Side-chain substitutions in a nanobody against the immunity protein Imm1

The starting design is a 118-residue nanobody modelled against Imm1, an immunity protein from Bacillota. It sits across strands, loops and a helical segment of the target, using all three complementarity-determining regions (CDRs) and part of its framework. All structures and binding effects described here are predicted by computation rather than measured in a laboratory.

Target sequence: MFINDLNCCHEYSDYEEYEQQIRQILYAGQDNEIHLYHEESTDDPCTLSILVKGRQAVVNYFSEDNEEIFASIGDLGREDDFRWQIGGNDYSVAGYQILSIEKALQCASAFFHTQEKPSCIEWEEL

Starting nanobody sequence: QVQLVESGGGLVQAGGSLRLSCAASGSNFSRGVYGWYRQAPGKERELVAAILGSGVGTYYADSVKGRFTISRDNAKNTVYLQMNSLKPEDTAVYYCAARSALRREPYWGQGTQVTVSS

This is the structural model for those sequences.
Amino acid sequence: MFINDLNCCHEYSDYEEYEQQIRQILYAGQDNEIHLYHEESTDDPCTLSILVKGRQAVVNYFSEDNEEIFASIGDLGREDDFRWQIGGNDYSVAGYQILSIEKALQCASAFFHTQEKPSCIEWEEL
Amino acid sequence: QVQLVESGGGLVQAGGSLRLSCAASGSNFSRGVYGWYRQAPGKERELVAAILGSGVGTYYADSVKGRFTISRDNAKNTVYLQMNSLKPEDTAVYYCAARSALRREPYWGQGTQVTVSS
């Protein structure tokens, strides 16, 4: 499993090392953009993407070749919207997409094991 | 562009029931988040209930829990709000809205009036 964030890209085959690295990134208290993918022969592998803003996260899942794209669902009662600036990019974020970093870690953990869209949260298909 | 048309509003006595409908057109109905909002005179618009376009997720405001039920019919591209045990404080214009992670601004319906007499 590759972890590619704003600072570096490394491959992890051991789950415990992978989990510790994701935990360090999510709990660092710094904004980040994280892409998680298994090594594939395609240009666009199945990818779990995590935007981190403070202790908040948004998670997106991209199927192989970007055929299906999903956005995280956090609290459907949350109506506010945000503009997050991360890594020199602007992201429009609906408040209902926002997860805790703890929930984002659960998504990253599930994705390591299954290589599929995590089932620990609900998703909006895009 | 998404178009939302509300119906089913009207005058009802306290303790009565109404069912609001929101017919959606112009996009894939199974995507996005659909919500019912209400606005009473002199008050801010508030989210009453929301439903995820695909999956099972719902939300209810505390003031309506146990009395109101949001549902959807994908074959008809329609979202419903079943309102039971209506109270005078439920009197408002009710709006349907469609939100998506792809868009900053919701699509809004034009609203339907609900009036609950005591």

Numbering runs sequentially along each chain and follows no antibody scheme. In CDR1, R31 forms a salt bridge with target E125 and a hydrogen bond to the backbone of target L126, while V33 rests on target L76 and Y96. Framework residues Y37 and L47 meet the target loop around E79. In CDR2, L52 lies against target I73 and E124, and Y59 against target L76 and G77. In CDR3, R99 leans on target Y96, the A101 backbone hydrogen-bonds to target Y96 and E124, and L102 touches target L126. Binder R104 hydrogen-bonds to target S92, near target R83.

Each mutant is compared with its parent sequence, the best design up to that point. Substitutions always refer to the nanobody.

1. R99N, in CDR3, is predicted to diminish binding severely. The arginine lies against target Y96, but the mutant cannot be placed reliably on the target, so its contacts are unknown. A short, neutral amide is plausibly a poor replacement for a long, positive side chain beside the target's acidic stretch from E79 to D81. R99 stays.

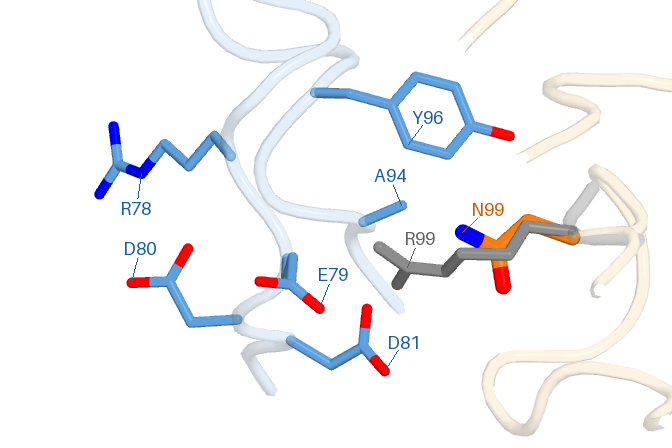
R99N overlaid on the parent's pose near target E79, D81 and Y96, with the old side chain gray, the new one orange and target residues blue. In every panel, a dashed line is a polar contact in that particular model; the text follows the consensus of the predictions, so the two can differ.

2. G57S, in CDR2, has a positive predicted effect. Glycine only grazes target L76 and E122, whereas serine packs against L76 and hydrogen-bonds to E122 through both backbone and side chain. These contacts may account for the gain in this background. G57S enters the parent sequence.

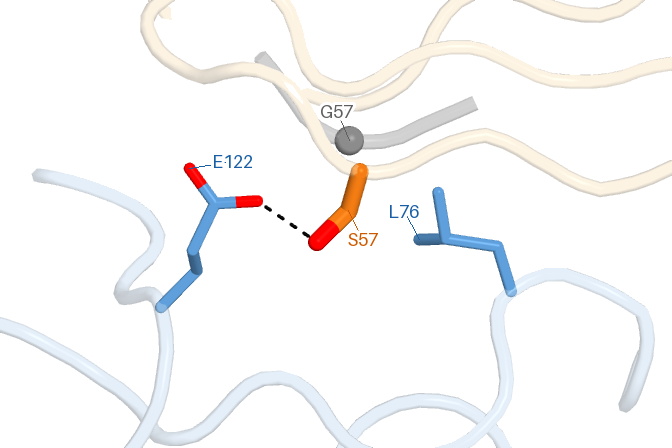
G57S beside target L76 and E122.

3. With V56N in CDR2 and R104L in CDR3, predicted affinity rises. Leucine removes a positive charge from the vicinity of target R83 and settles onto target D81, S92, V93 and A94. Position 56 loses its backbone hydrogen bond to target E122, and binder L52 and S57 also lose their contacts with that residue. Relieved repulsion and better packing at 104 are the likelier explanation, although neither substitution is tested alone. Both are carried forward.

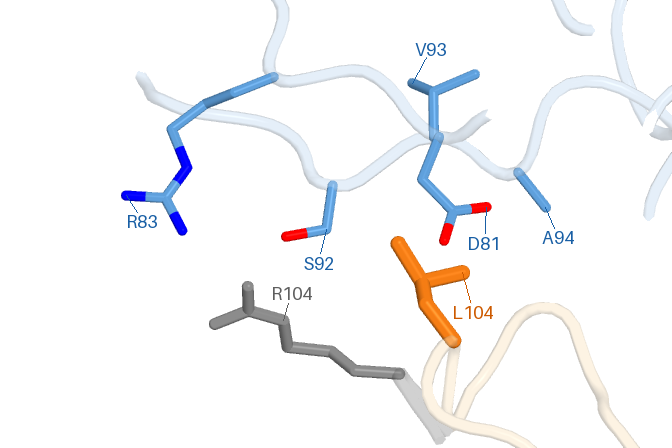
R104L among target D81, R83, S92, V93 and A94.

4. The mutant combining L52F in CDR2 with R99G in CDR3 comes out far behind in the prediction. In the parent sequence, L52 contacts target I73 and E124, while R99 now adds a salt bridge to target D81 and a hydrogen bond to the target E79 backbone. The mutant yields no dependable complex. Glycine cannot make the arginine's contacts and phenylalanine may crowd its site, but their shares of the loss cannot be separated.

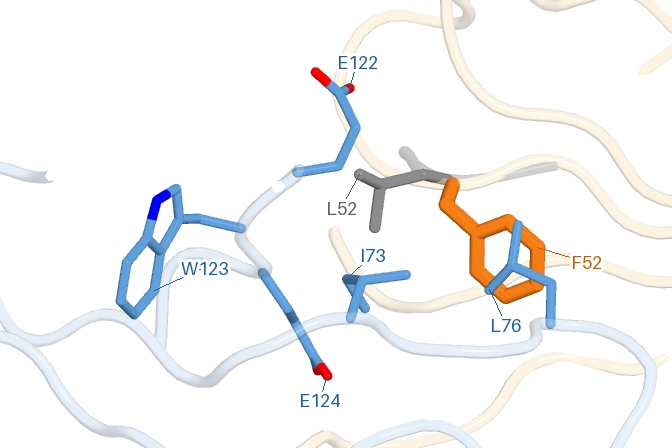
L52F overlaid on the parent's pose near target I73, L76 and E124.

5. A50R and G53M, both in CDR2, are together predicted to boost binding. Where alanine scarcely reaches target L76, arginine lies along it, hydrogen-bonds to its backbone and forms a salt bridge with target E79. Position 53 has no persistent contact before or after. Nearby, binder S54 engages target E125 and S57 regains a hydrogen bond to target E122, while V33 leaves target L76. The new charge pair is an appealing explanation, though M53 could help indirectly by shaping the loop. Both join the parent sequence.

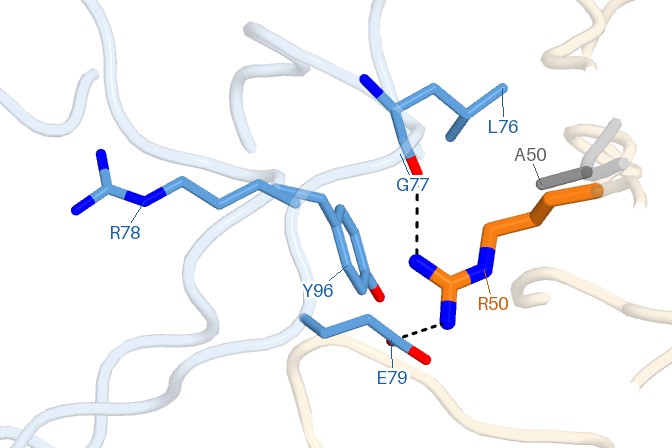
A50R beside target L76, G77, R78, E79 and Y96.

6. For L104K, the predicted effect is negative. Lysine gives up the leucine's packing on target D81, S92, V93 and A94 and merely brushes D81 and R83. Small gains elsewhere, including a hydrogen bond from binder S100 to target E124, do not compensate. Despite the nearby aspartate, this patch appears to prefer a nonpolar side chain to a positive one.

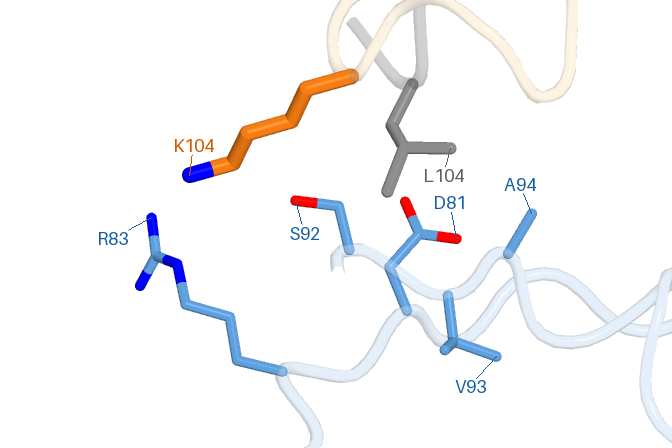
L104K near target D81, R83, S92, V93 and A94.

7. Y59R, in CDR2, is predicted to be highly damaging. Tyrosine covers target L76 and G77, and with arginine no trustworthy binding arrangement emerges. A flat ring probably suits the surface offered by a leucine and a glycine better than a flexible, charged chain does.

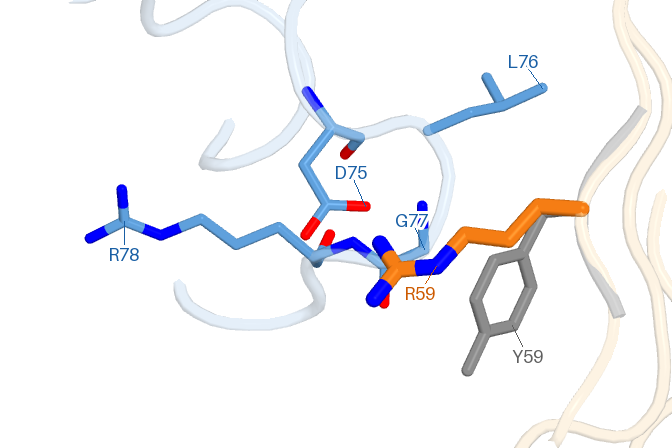
Y59R overlaid on the parent's pose near target D75, L76, G77 and R78.

8. When G32R in CDR1 accompanies R50L in CDR2, predicted affinity falls sharply. The mutant's position on the target is uncertain, so any explanation rests on the parent sequence. Leucine cannot reproduce the salt bridge from R50 to target E79 or its hydrogen bond to the target L76 backbone. Arginine may also be too large for position 32, where glycine skims target E124 and E125. Either substitution could be responsible.

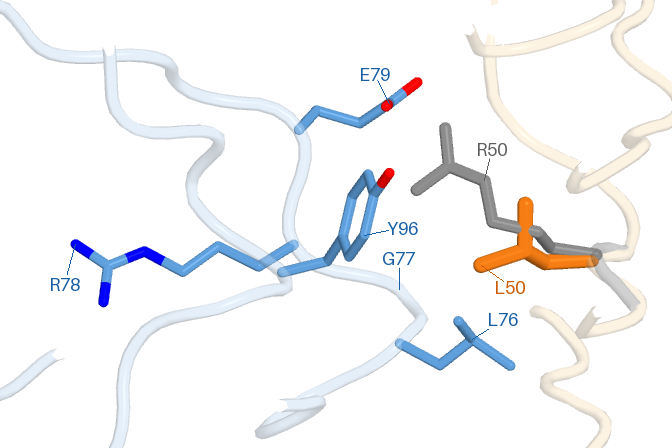
R50L overlaid on the parent's pose near target L76, E79 and Y96.

9. L104Y comes out behind in the prediction. Of the leucine's contacts across the target strands, tyrosine retains only a glancing touch on S92. The rigid, longer ring seems unable to lie where the compact branched chain does, so added bulk brings no added packing.

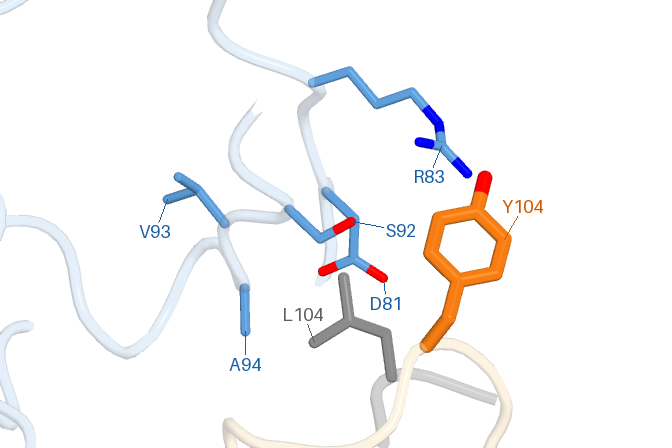
L104Y near target D81, R83, S92, V93 and A94.

10. R31Q in CDR1, together with L104S, is predicted to diminish binding. Glutamine keeps the hydrogen bond to the target L126 backbone but loses the arginine's packing and its salt bridge with target E125. Serine hardly reaches target D81 and S92, and the salt bridge between binder R50 and target E79 also disappears. Serine may be too small for the patch at 104, though this pair does not isolate its effect.

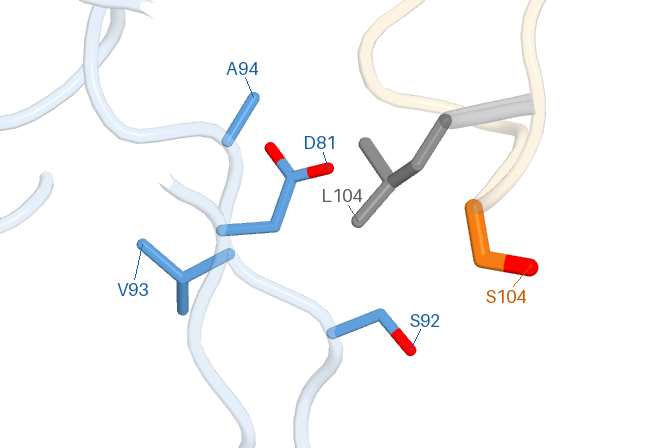
L104S near target D81, S92, V93 and A94.

11. With L52M alone, predicted affinity falls. Methionine still contacts target I73 but exchanges target E124 for E122. That exchange does not clearly explain the loss, although a branched side chain may fit here better than a longer, more flexible one.

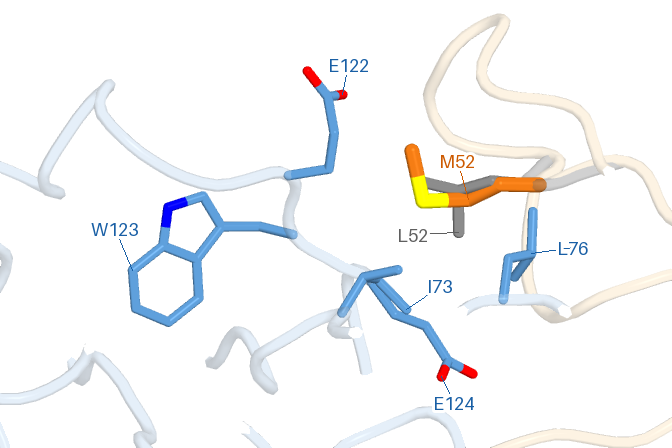
L52M beside target I73, E122 and E124.

12. Pairing L52M with L102W in CDR3 has a strongly negative predicted effect. Methionine behaves as before, while tryptophan keeps the leucine's contact with target L126 and adds target I69. Because L52M alone costs less, the tryptophan probably adds to the damage in this pairing, for reasons its contacts do not reveal.

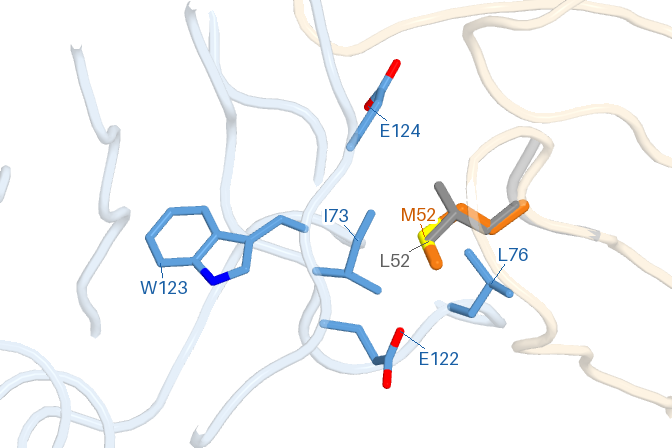
L52M among target I73, L76, E122, W123 and E124.

13. The reversion S57G is predicted to be tolerated, with essentially no change in binding. The serine's hydrogen bond to target E122 is lost, but the backbone of binder N56 forms one instead. This compensation may explain why serine matters less now than when it was introduced. The parent sequence keeps S57.

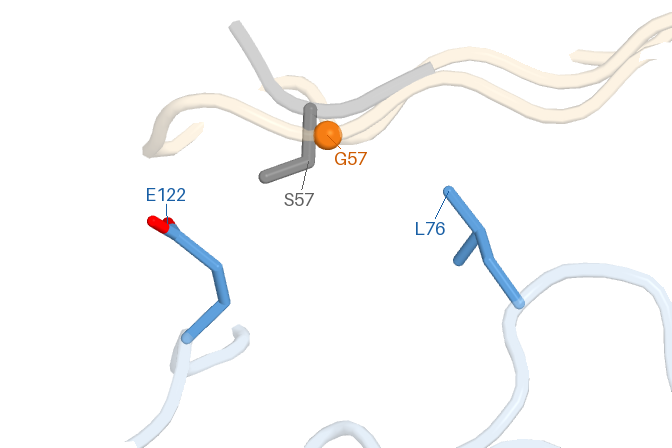
S57G beside target L76 and E122.

14. S57T with L104Y is predicted to be damaging. Threonine preserves the hydrogen bond to target E122, whereas tyrosine packs only on target S92 and forfeits D81, V93 and A94. Since L104Y also trails when made alone, it is the probable cause.

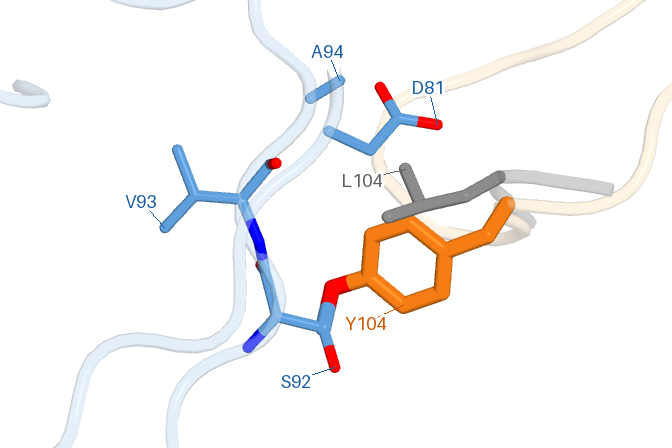
L104Y beside target D81, S92, V93 and A94.

15. T58S in CDR2 and A101S in CDR3 come out about level with the parent sequence in the prediction. Position 58 remains at the fringe of target L76. S101 keeps the backbone hydrogen bonds to target Y96 and E124 and the packing on target Q97, and adds a side-chain hydrogen bond to E124. That bond may only repay the cost of taking a hydroxyl out of water. Neither substitution is retained.

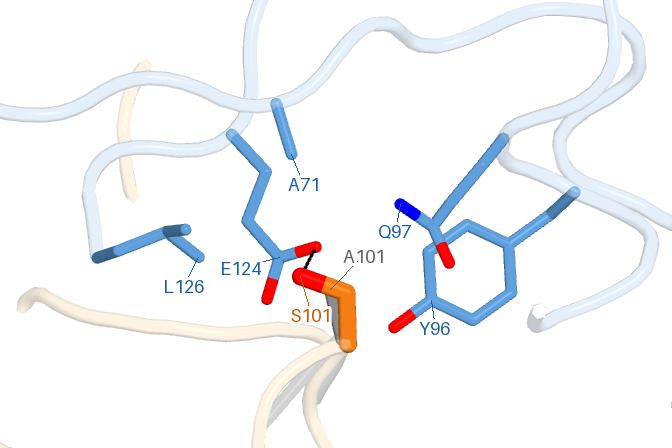
A101S among target A71, Y96, Q97, E124 and L126.

16. R31G with L52V leaves predicted affinity about unchanged. Glycine abandons the arginine's contacts with target E125 and L126, and binder S54 loses a hydrogen bond to the target W123 backbone. Valine keeps target I73 and E124 and also meets L76. Either R31 contributes less than its contacts suggest, or valine offsets its removal. The pair is not carried forward.

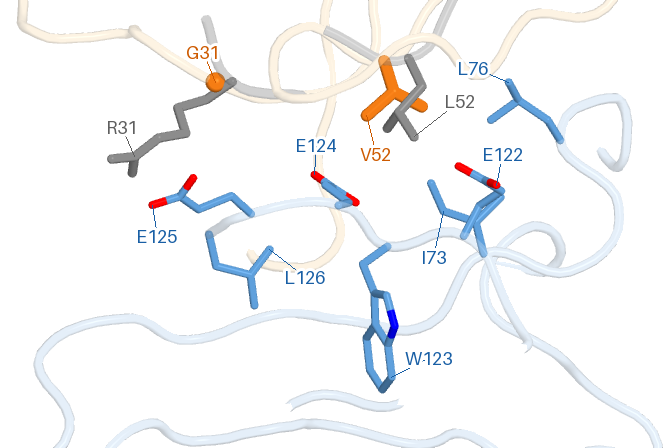
L52V and R31G near target I73, L76, E124, E125 and L126.

17. R99N and S100H, both in CDR3, are predicted to diminish binding greatly. Asparagine still lies against target Y96 but lacks the salt bridge to target D81, and histidine, like serine, makes only marginal contact. Binder Y37 also releases target E79, and R50 no longer packs on target L76. Together with the first mutant, this suggests that contact with Y96 is insufficient at 99 and that charge and reach matter, although histidine may share the blame.

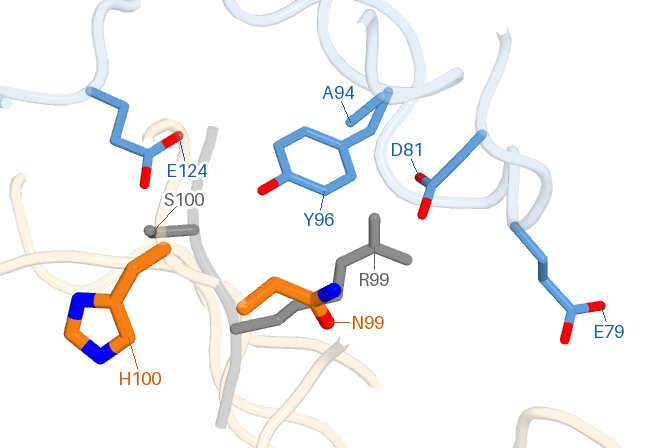
R99N and S100H near target E79, D81, A94, Y96 and E124.

The best design overall is mutant 5, which carries A50R, G53M, V56N, G57S and R104L. It comes out far ahead of the starting design in the prediction, and its interface is modelled with confidence.

Final nanobody sequence: QVQLVESGGGLVQAGGSLRLSCAASGSNFSRGVYGWYRQAPGKERELVARILMSGNSTYYADSVKGRFTISRDNAKNTVYLQMNSLKPEDTAVYYCAARSALRLEPYWGQGTQVTVSS

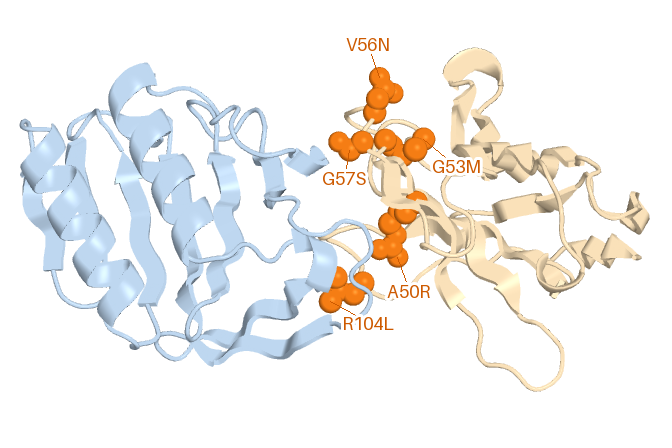
The whole final complex, with the target pale blue, the nanobody pale orange and the side chains that differ from the start shown as orange spheres.

Against Imm1, the predictions favor long, positive side chains at specific acidic sites: binder R99 at target D81, and R50 at target E79, which framework Y37 and L47 also contact. They favor an aromatic ring at 59 over target L76 and G77, and leucine at 104 on the strand surface around target S92 to A94. Position 52, against target I73, appears to suit a compact, branched hydrophobic residue. The binder's A101 backbone, S54 and L102 complete the modelled interface at target Y96 and the target's C-terminus.

Binder positions 31, 57, 58 and 101 appear to allow some side-chain variation, although most of that evidence comes from paired substitutions. The predictions argue against shortening R99, placing arginine at 59, putting lysine or tyrosine at 104, or using methionine at 52. Less directly, they disfavor removing R50 or enlarging L102 to tryptophan. An extra hydrogen bond or a larger side chain does not by itself raise predicted affinity, which seems to depend more on matching charge and shape to each patch of the target.